What a helical minibinder needs to hold profilin

The surface this binder covers is one helix of the target together with neighbouring strands and the loops at their edges. The target is profilin from Anaeramoeba flamelloides, or possibly one domain of it. The binder is a minibinder of 91 residues, built from helices.

Target sequence: MSWQEYLNNNLVNTGTVSSACILSLTGEMYASSEDFSLSSGEGHKLVQAFEDYTTILATGFYVSEQKFMVSRAEQNMILGRAGEKGIICIKTNQTIVVGIYNENTLEALKSVKKLAGYLTKQEY

Starting binder sequence: NQLDSFYALENEVIDVILEADDVPFSPDGEKIVDRIEKDIIKAYKELFKVVKKSADDDDGDDEEREERIRLRNEIRSLIRKLKEEIRKAKQ

Folding the sequences together gives this model.
């Protein structure tokens, strides 16, 4: 199963997120939904945020040229908000799964976690 | 205000859902947990609609206030049920 098939089948097609991607731990995009963009600088900074999230708690972070302020950060999970829009980033051993949503945090969270869990089971 | 209270409840829900995700439930336990989580999400979505309708107002009318209280109590009851399932699975 390709990265794009993982993303489409387990996250994009659920309808719980408006855009999504799967990143490597170097910040390169393994797969993305059609309207998702990420500069190399944004990708690198997001990876670094998982190593030290204290800075982004104060400054926020950028994805698709949108600034998100952090609402929750843990070792393997960063949640952010930009108004009613939100972002969920979950790190696995080899990936970061990212979902941007417009309405329901809990449904988006469950979908992003489910894909991250599935990738973890596939040893990614 | 009502939006701040809503986000505080959201954090409580996220905490328990994340805790449940770390528990290796039996197949029967998984079914119970899945149902509780679906019920939480449904009540949470209804509560958000009521809270948005009351945006910037502290109270709204009595009917809206009673509906917010009812939904909060429902969500908290479901959180307690989910915590009990987690406790049982850890024994």

The target's surface is mixed. Leu106 and Leu109 on its helix and Met77 on a strand are greasy, while Arg72, Arg81, Lys110 and Lys113 are positive and Glu84 and Glu107 are negative. The binder meets it with its first two helices. In helix 1, Val13, Ile14 and Leu18 cover greasy ground, while Glu10, Asp15 and Asp21 pair with the target's Arg81, Arg72 and Lys113. In helix 2, Ile41 and Tyr44 lie over the target's Leu106, and Glu37, Lys45 and Lys52 pair with its Lys110, Glu107 and Glu84.

Nothing here has been measured in a laboratory: the structures are computed, and each effect is called from how well a structure prediction model rates the interface. Every variant is compared with the current lead, which at first is the starting binder. All mutations are in the binder.

Q: Would you expect Tyr44Leu together with Lys45Leu to loosen this binder's hold on the target?

A: No, the predicted hold is about the same, and the current lead stays. Both residues are in helix 2. Leu44 still rests against the target's Leu106, as Tyr44 does. Lys45 gives up its salt bridge with the target's Glu107 and its contact with Asn104, and Leu45 leans on Glu103 instead. The likely reading is that a greasy residue at 44 suits Leu106, and that the pair as a whole can do without the charge at 45.

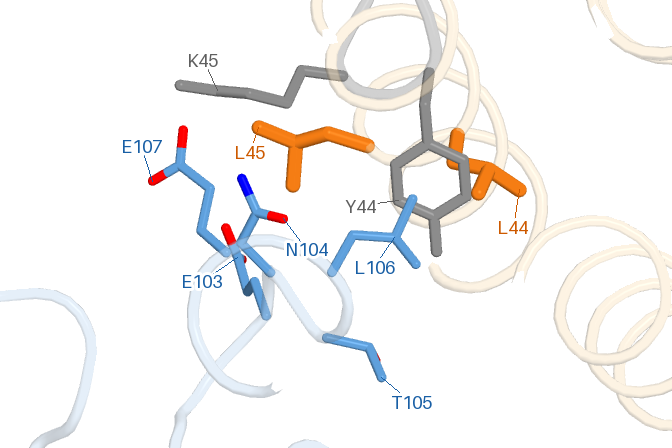
Close-up of Tyr44Leu and Lys45Leu near the target's Glu103, Asn104, Thr105, Leu106 and Glu107, with the old side chains gray, the new ones orange and the target's residues blue. Dashes in these pictures mark polar contacts in a single prediction; the text follows the consensus of the predictions, so the two can differ.

Q: Evaluate the effect of Glu10Gln on the affinity of the binder for the target.

A: Predicted affinity decreases, so the mutation is not kept. Glu10, in helix 1, has a salt bridge with the target's Arg81 and a hydrogen bond to its Thr105. Gln10 keeps the contacts with Thr105 but has no charge to offer Arg81. Losing that charge is the probable cost.

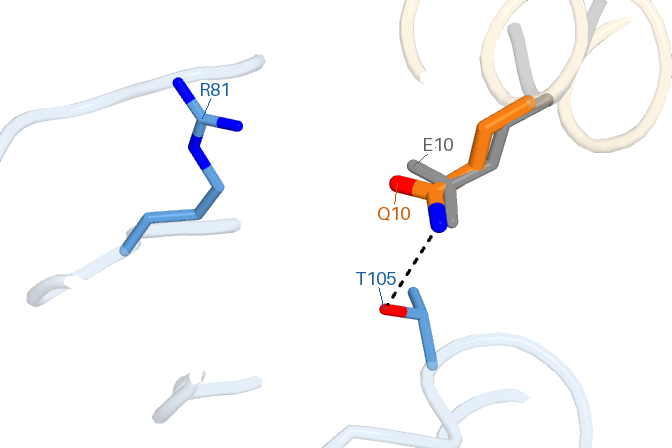
Close-up of Glu10Gln with the target's Arg81 and Thr105.

Q: If the Glu37Val variant were made, would it lose grip on the target?

A: No, its grip is predicted to stay about the same, and the current lead is unchanged. Glu37, in helix 2, forms a salt bridge with the target's Lys110, while Val37 only brushes that lysine. This salt bridge seems to add little, perhaps because it lies at the rim of the contact.

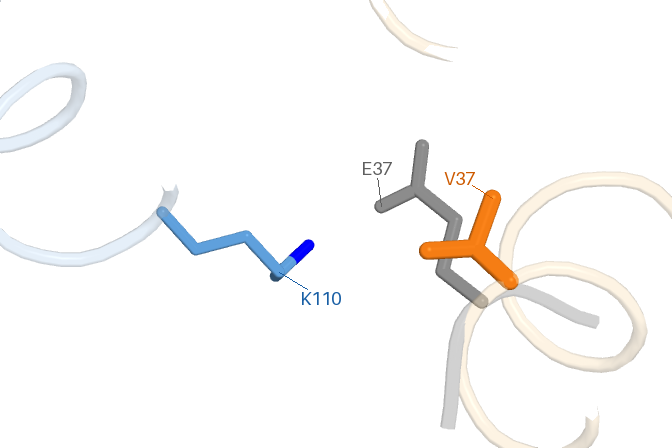
Close-up of Glu37Val with the target's Lys110.

Q: Is binding to the target diminished in the Asp15Ile variant?

A: Yes, it is predicted to be diminished, and Asp15 stays. Asp15, in helix 1, pairs with the target's Arg72. Ile15 still lies against Arg72 but cannot answer its charge. Nearby, Ile14, Ile17 and Leu18 pick up contacts with the target's Leu79, Leu106 and Leu109, though Ile14 leaves Arg72. The extra greasy contact apparently does not make up for the lost charge.

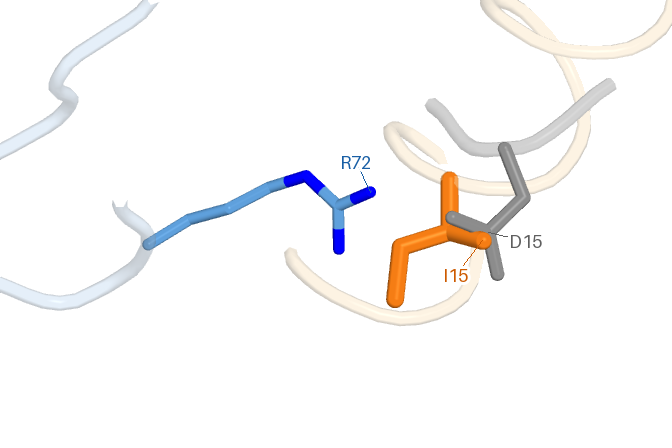
Close-up of Asp15Ile with the target's Arg72.

Q: Is the variant with Tyr7Phe and Asp21Ala an improvement over the current lead for binding the target?

A: No, it is predicted to be a step backward, and neither mutation is kept. Both sit in helix 1. Phe7 still rests against the target's Arg81, as Tyr7 does. Asp21 has a salt bridge with the target's Lys113, and Ala21 makes no lasting contact at all. The lost charge pair is the more visible change, but the two mutations are not tested apart.

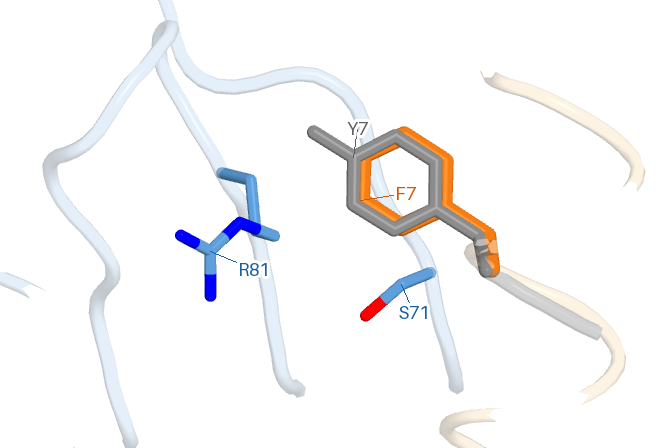
Close-up of Tyr7Phe near the target's Ser71 and Arg81, with the old binder laid onto the new pose.

Q: Would you expect Ile14Asn together with Tyr44Met to loosen this binder's hold on the target?

A: Yes, it is predicted to loosen by a wide margin, and the current lead stays. Ile14, in helix 1, covers the target's Arg72 and Leu109; Asn14 keeps only Leu109. In helix 2, Met44 loses the contact that Tyr44 has with Leu106. Asn11 gains a hydrogen bond to the backbone of the target's Ser71, which does not rescue the variant. A polar residue in a greasy spot is a plausible cause, but the shares of the two mutations are unknown.

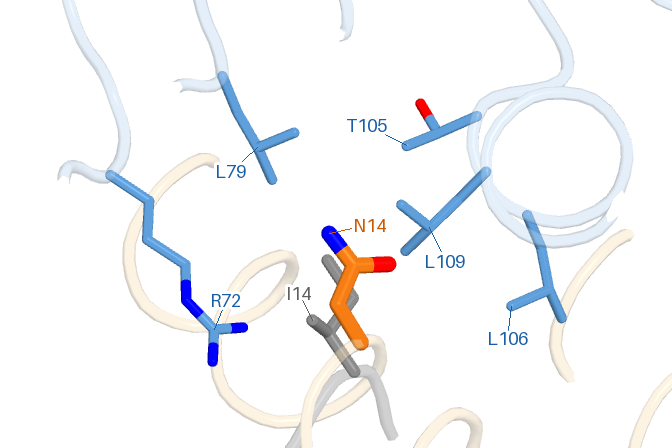
Close-up of Ile14Asn near the target's Arg72, Leu79, Thr105, Leu106 and Leu109.

Q: Evaluate the effect of Glu10Ser on the affinity of the binder for the target.

A: Predicted affinity decreases, and Glu10 remains. Ser10 loses the salt bridge with the target's Arg81 and the hydrogen bond to Thr105, which it merely grazes. Tyr44 forms a new hydrogen bond to Thr105, without making good the loss. Serine is short and uncharged, so it probably cannot do glutamate's work here.

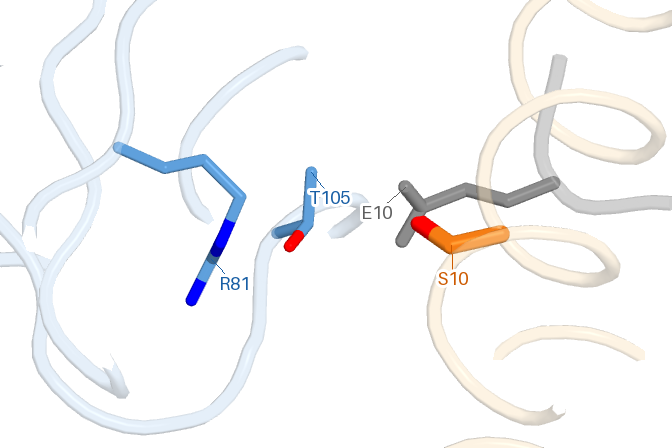
Close-up of Glu10Ser with the target's Arg81 and Thr105.

Q: If the Ile14Tyr variant were made, would it lose grip on the target?

A: Yes, its grip is predicted to loosen greatly, so Ile14 stays. Tyr14 actually touches more of the target than Ile14 does: Leu79, Thr105, Leu106 and Leu109, plus a hydrogen bond to Tyr101. However, it leaves Arg72, and Tyr44 loses Leu106. Tyrosine is much larger than isoleucine, so it may be too bulky for this place.

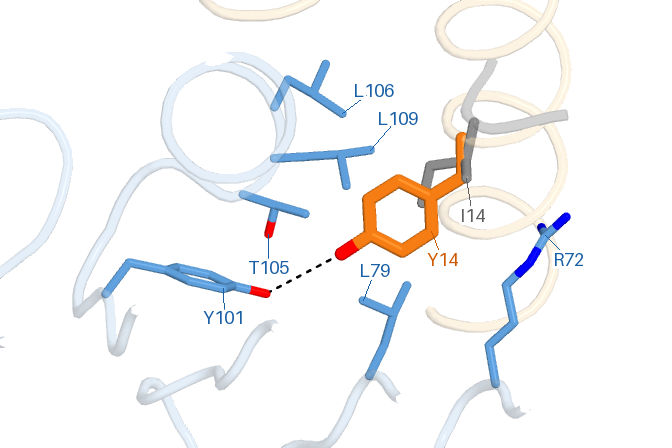
Close-up of Ile14Tyr near the target's Arg72, Leu79, Tyr101, Thr105, Leu106 and Leu109.

Q: Is binding to the target diminished in the variant with Ile14Gln and Ile17Met?

A: Yes, strongly so by prediction, and the current lead holds. Gln14 only skims the target's Arg72, Leu79, Thr105, Leu106 and Leu109, where Ile14 sits firmly against Arg72 and Leu109. Met17, also in helix 1, gains contact with Lys110, while Lys45 loses Asn104. Glutamine's polarity is a poor match for the leucines, though the effect of Met17 is not separated out.

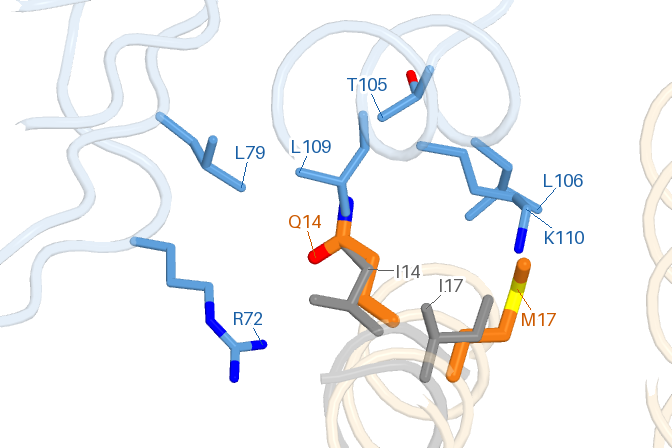
Close-up of Ile14Gln and Ile17Met near the target's Arg72, Leu79, Thr105, Leu106, Leu109 and Lys110.

Q: Is the variant with Glu10Gln and Glu37Leu an improvement over the current lead for binding the target?

A: No, it is predicted to be a step backward, and neither mutation is carried forward. Gln10 again keeps the target's Thr105 and loses the salt bridge with Arg81. Leu37 has no lasting contact, so the salt bridge with Lys110 goes too. Glu10Gln alone is already predicted to weaken binding, which may be enough to explain the result, but Leu37 is not tested alone.

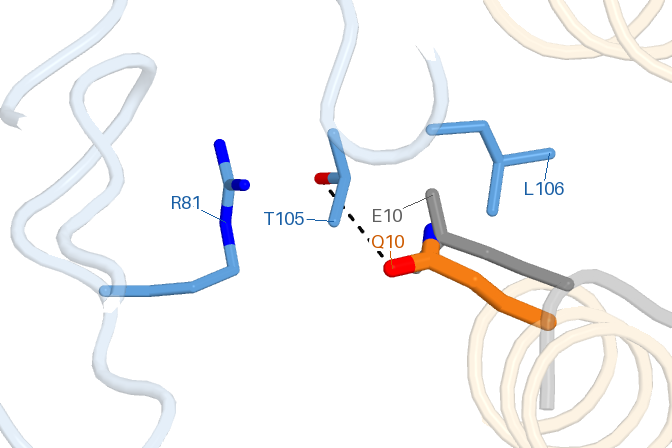
Close-up of Glu10Gln near the target's Arg81, Thr105 and Leu106.

Q: Would you expect Asp4Glu together with Tyr44Phe to loosen this binder's hold on the target?

A: No, it is predicted to tighten, and this variant becomes the current lead. Residue 4, in helix 1, makes no lasting contact before or after. Phe44 stays against the target's Leu106, while Ile14 also reaches Leu106 and Phe48 settles against Glu84. Phenylalanine lacks tyrosine's polar hydroxyl, which may suit a leucine better, but the two mutations come together and the credit cannot be assigned.

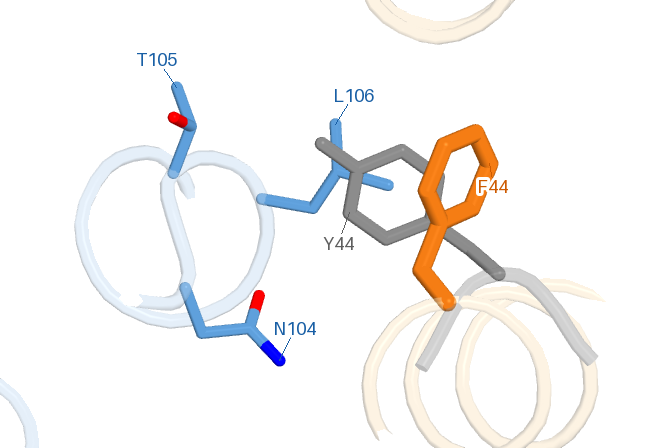
Close-up of Tyr44Phe near the target's Asn104, Thr105 and Leu106.

Q: Evaluate the effect of Asn11Ser together with Lys52Ser on the affinity of the binder for the target.

A: Predicted affinity decreases, and both mutations are dropped. In helix 1, residue 11 grazes the target's Arg72 either way. In helix 2, Lys52 has a salt bridge with Glu84, and Ser52 reaches nothing. The missing positive charge may contribute, but the pair is not split.

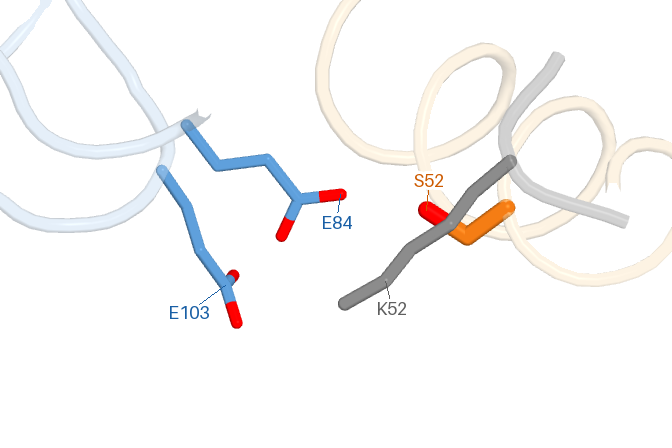
Close-up of Lys52Ser with the target's Glu84 and Glu103.

Q: If the Lys38Asp variant were made, would it lose grip on the target?

A: No, its grip is predicted to tighten, and the mutation joins Glu4 and Phe44 in the current lead. Lys38, in helix 2, has no lasting contact. Asp38 forms a salt bridge with the target's Lys110, Asp34 forms another, and Ile41 now touches Lys110 too. Some contacts go, among them the salt bridge between Glu10 and Arg81. Swapping a positive charge for a negative one near a lysine is the likely benefit.

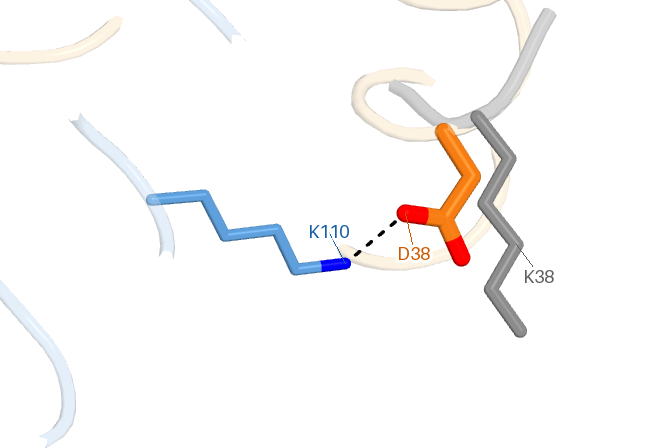
Close-up of Lys38Asp with the target's Lys110.

Q: Is binding to the target diminished in the Ile14Thr variant?

A: Yes, severely by prediction, and Ile14 stays. In the current lead Ile14 rests against the target's Arg72, Leu106 and Leu109; Thr14 merely skims them and Leu79. Val13 and Glu10 also lose Leu106, and Asp34 loses its salt bridge with Lys110, although Glu10 regains Arg81. Threonine is smaller and more polar than isoleucine, so it probably fills this greasy spot poorly.

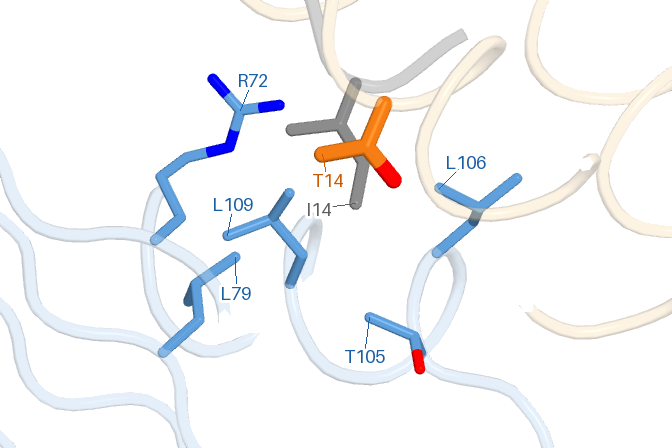
Close-up of Ile14Thr near the target's Arg72, Leu79, Thr105, Leu106 and Leu109.

Q: Is the Asp38Gln variant an improvement over the current lead for binding the target?

A: No, it is predicted to be a step backward, and Asp38 is kept. Gln38 only brushes the target's Lys110, where Asp38 has a salt bridge. Leu18 and Asp21 gain contact with Lys113, without offsetting the change. The result fits a preference for negative charge at 38.

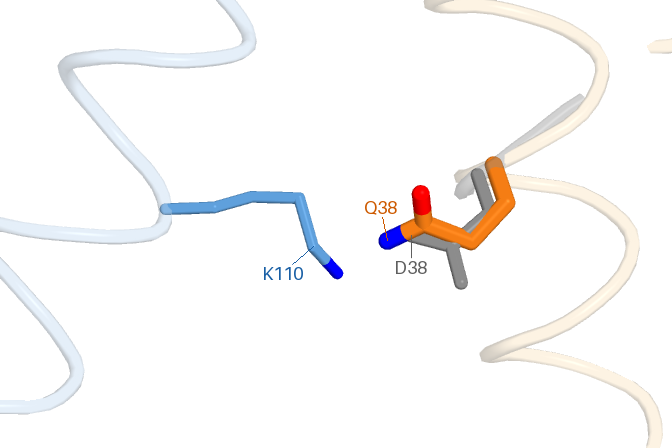
Close-up of Asp38Gln with the target's Lys110.

Q: Would you expect Glu66Ala to loosen this binder's hold on the target?

A: No, the predicted hold is about the same, and the current lead stays as it is. Residue 66 is in helix 3 and has no lasting contact with the target as either glutamate or alanine, so little change is unsurprising.

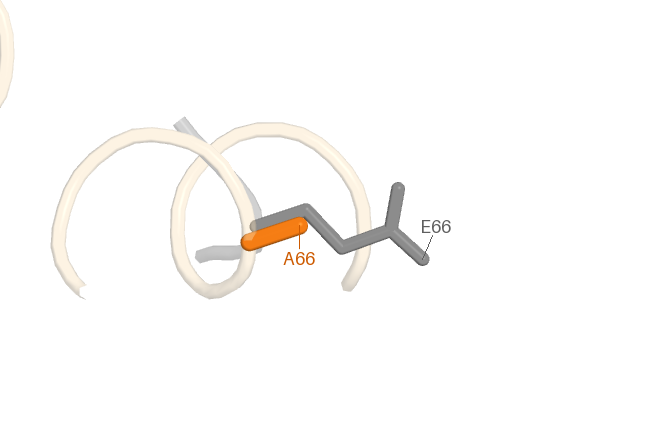
Close-up of Glu66Ala, with no target residue close enough to be drawn.

Q: Evaluate the effect of Ser54Leu on the affinity of the binder for the target.

A: There is no discernible effect on predicted affinity, and the current lead is unchanged. Residue 54, in helix 2, touches nothing on the target before or after. Lys52 does lose its salt bridge with the target's Glu84, yet at no visible cost, so that one bridge does not look decisive.

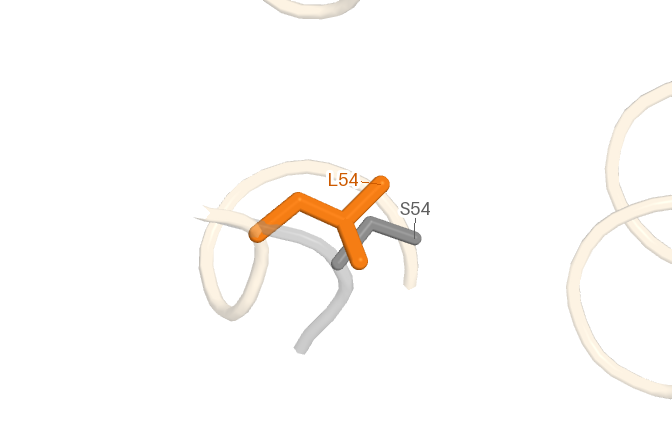
Close-up of Ser54Leu, with no target residue close enough to be drawn.

Q: If the variant with Glu10Lys and Lys45Ile were made, would it lose grip on the target?

A: Yes, its grip is predicted to loosen greatly, and neither mutation is kept. Lys10 keeps the target's Thr105 but loses Leu106. Ile45 still lies against Glu107 but gives up the salt bridge and Asn104. Tyr7 also leaves Arg81, and Phe48 leaves Glu84. A positive charge at 10, near Arg81, is a likely source of trouble, but the share of Ile45 is unknown.

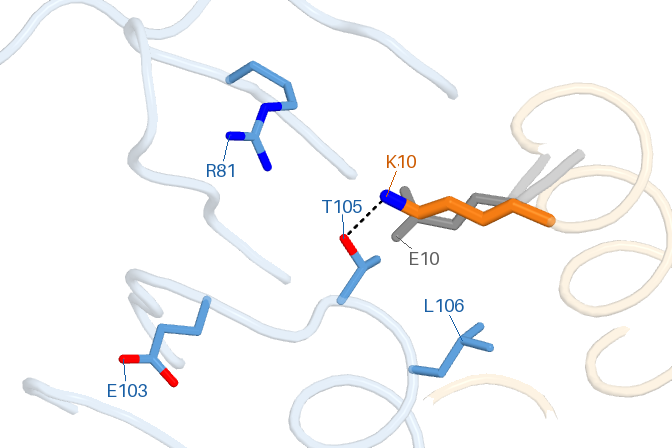
Close-up of Glu10Lys near the target's Arg81, Glu103, Thr105 and Leu106.

Q: Is binding to the target diminished in the variant with Glu10Arg and Leu18Val?

A: Yes, it is predicted to be diminished, and the current lead stands. Arg10 keeps the target's Leu106 but loses Thr105, and Tyr7 again leaves Arg81. Val18 holds on to Arg72 and Met77 and adds Glu74, while Ile14 loses Arg72 and Leu109. Repulsion between Arg10 and Arg81 may play a part, though the smaller Val18 could matter as well.

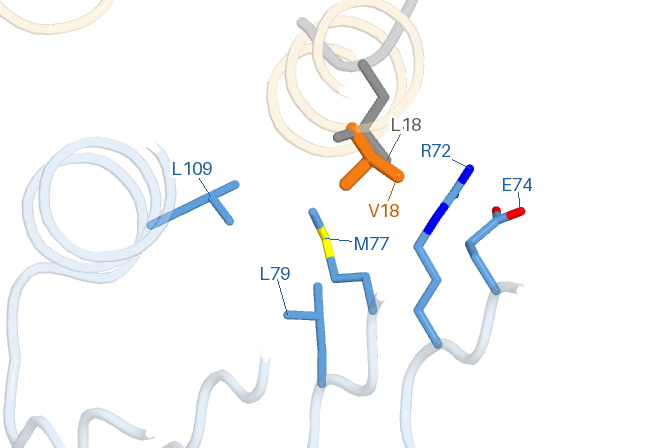
Close-up of Leu18Val near the target's Arg72, Glu74, Met77, Leu79 and Leu109.

The best design overall is therefore the starting binder with Asp4Glu, Tyr44Phe and Lys38Asp. It is predicted to bind far better than the start, and its modelled interface is a confident one, but whether it binds in reality is unknown.

Final binder sequence: NQLESFYALENEVIDVILEADDVPFSPDGEKIVDRIEDDIIKAFKELFKVVKKSADDDDGDDEEREERIRLRNEIRSLIRKLKEEIRKAKQ

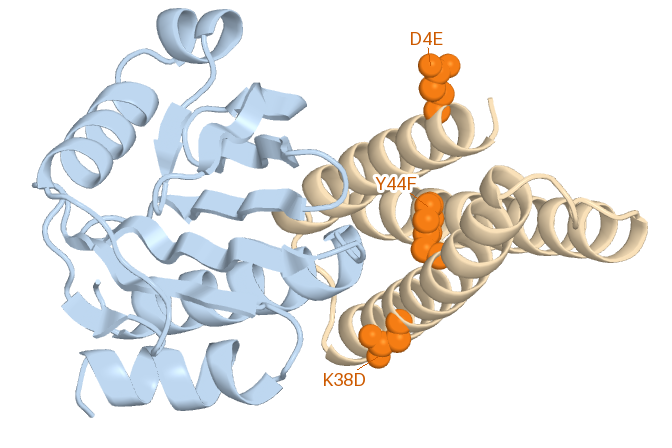
The whole final complex, with the target pale blue, the binder pale orange and the side chains that differ from the start shown as orange spheres.

What does this target want from a binder? Above all, the predictions favor isoleucine at 14, against the target's Arg72, Leu106 and Leu109. Threonine and tyrosine each cost a great deal there on their own, and variants carrying asparagine or glutamine fare just as badly, so both polar and oversized side chains are best avoided.

Next, they favor negative charge facing the target's basic residues: aspartate at 15 for Arg72 and at 38 for Lys110. Glutamate is the best residue tried at 10, beside Thr105 and Arg81, even though its salt bridge with Arg81 is absent from the final model; lysine and arginine there appear only in weaker variants. Aspartate at 21, facing Lys113, is probably worth keeping, on less certain evidence. Not every charge pair counts equally, since valine replaces Glu37 without visible cost.

At 44, over the target's Leu106, a greasy side chain looks suitable, and phenylalanine is part of the best design. Lysines at 45 and 52 match the target's acidic residues, but their individual worth is unsettled. Positions 54 and 66, away from the target, tolerate the changes tried and offer little to gain.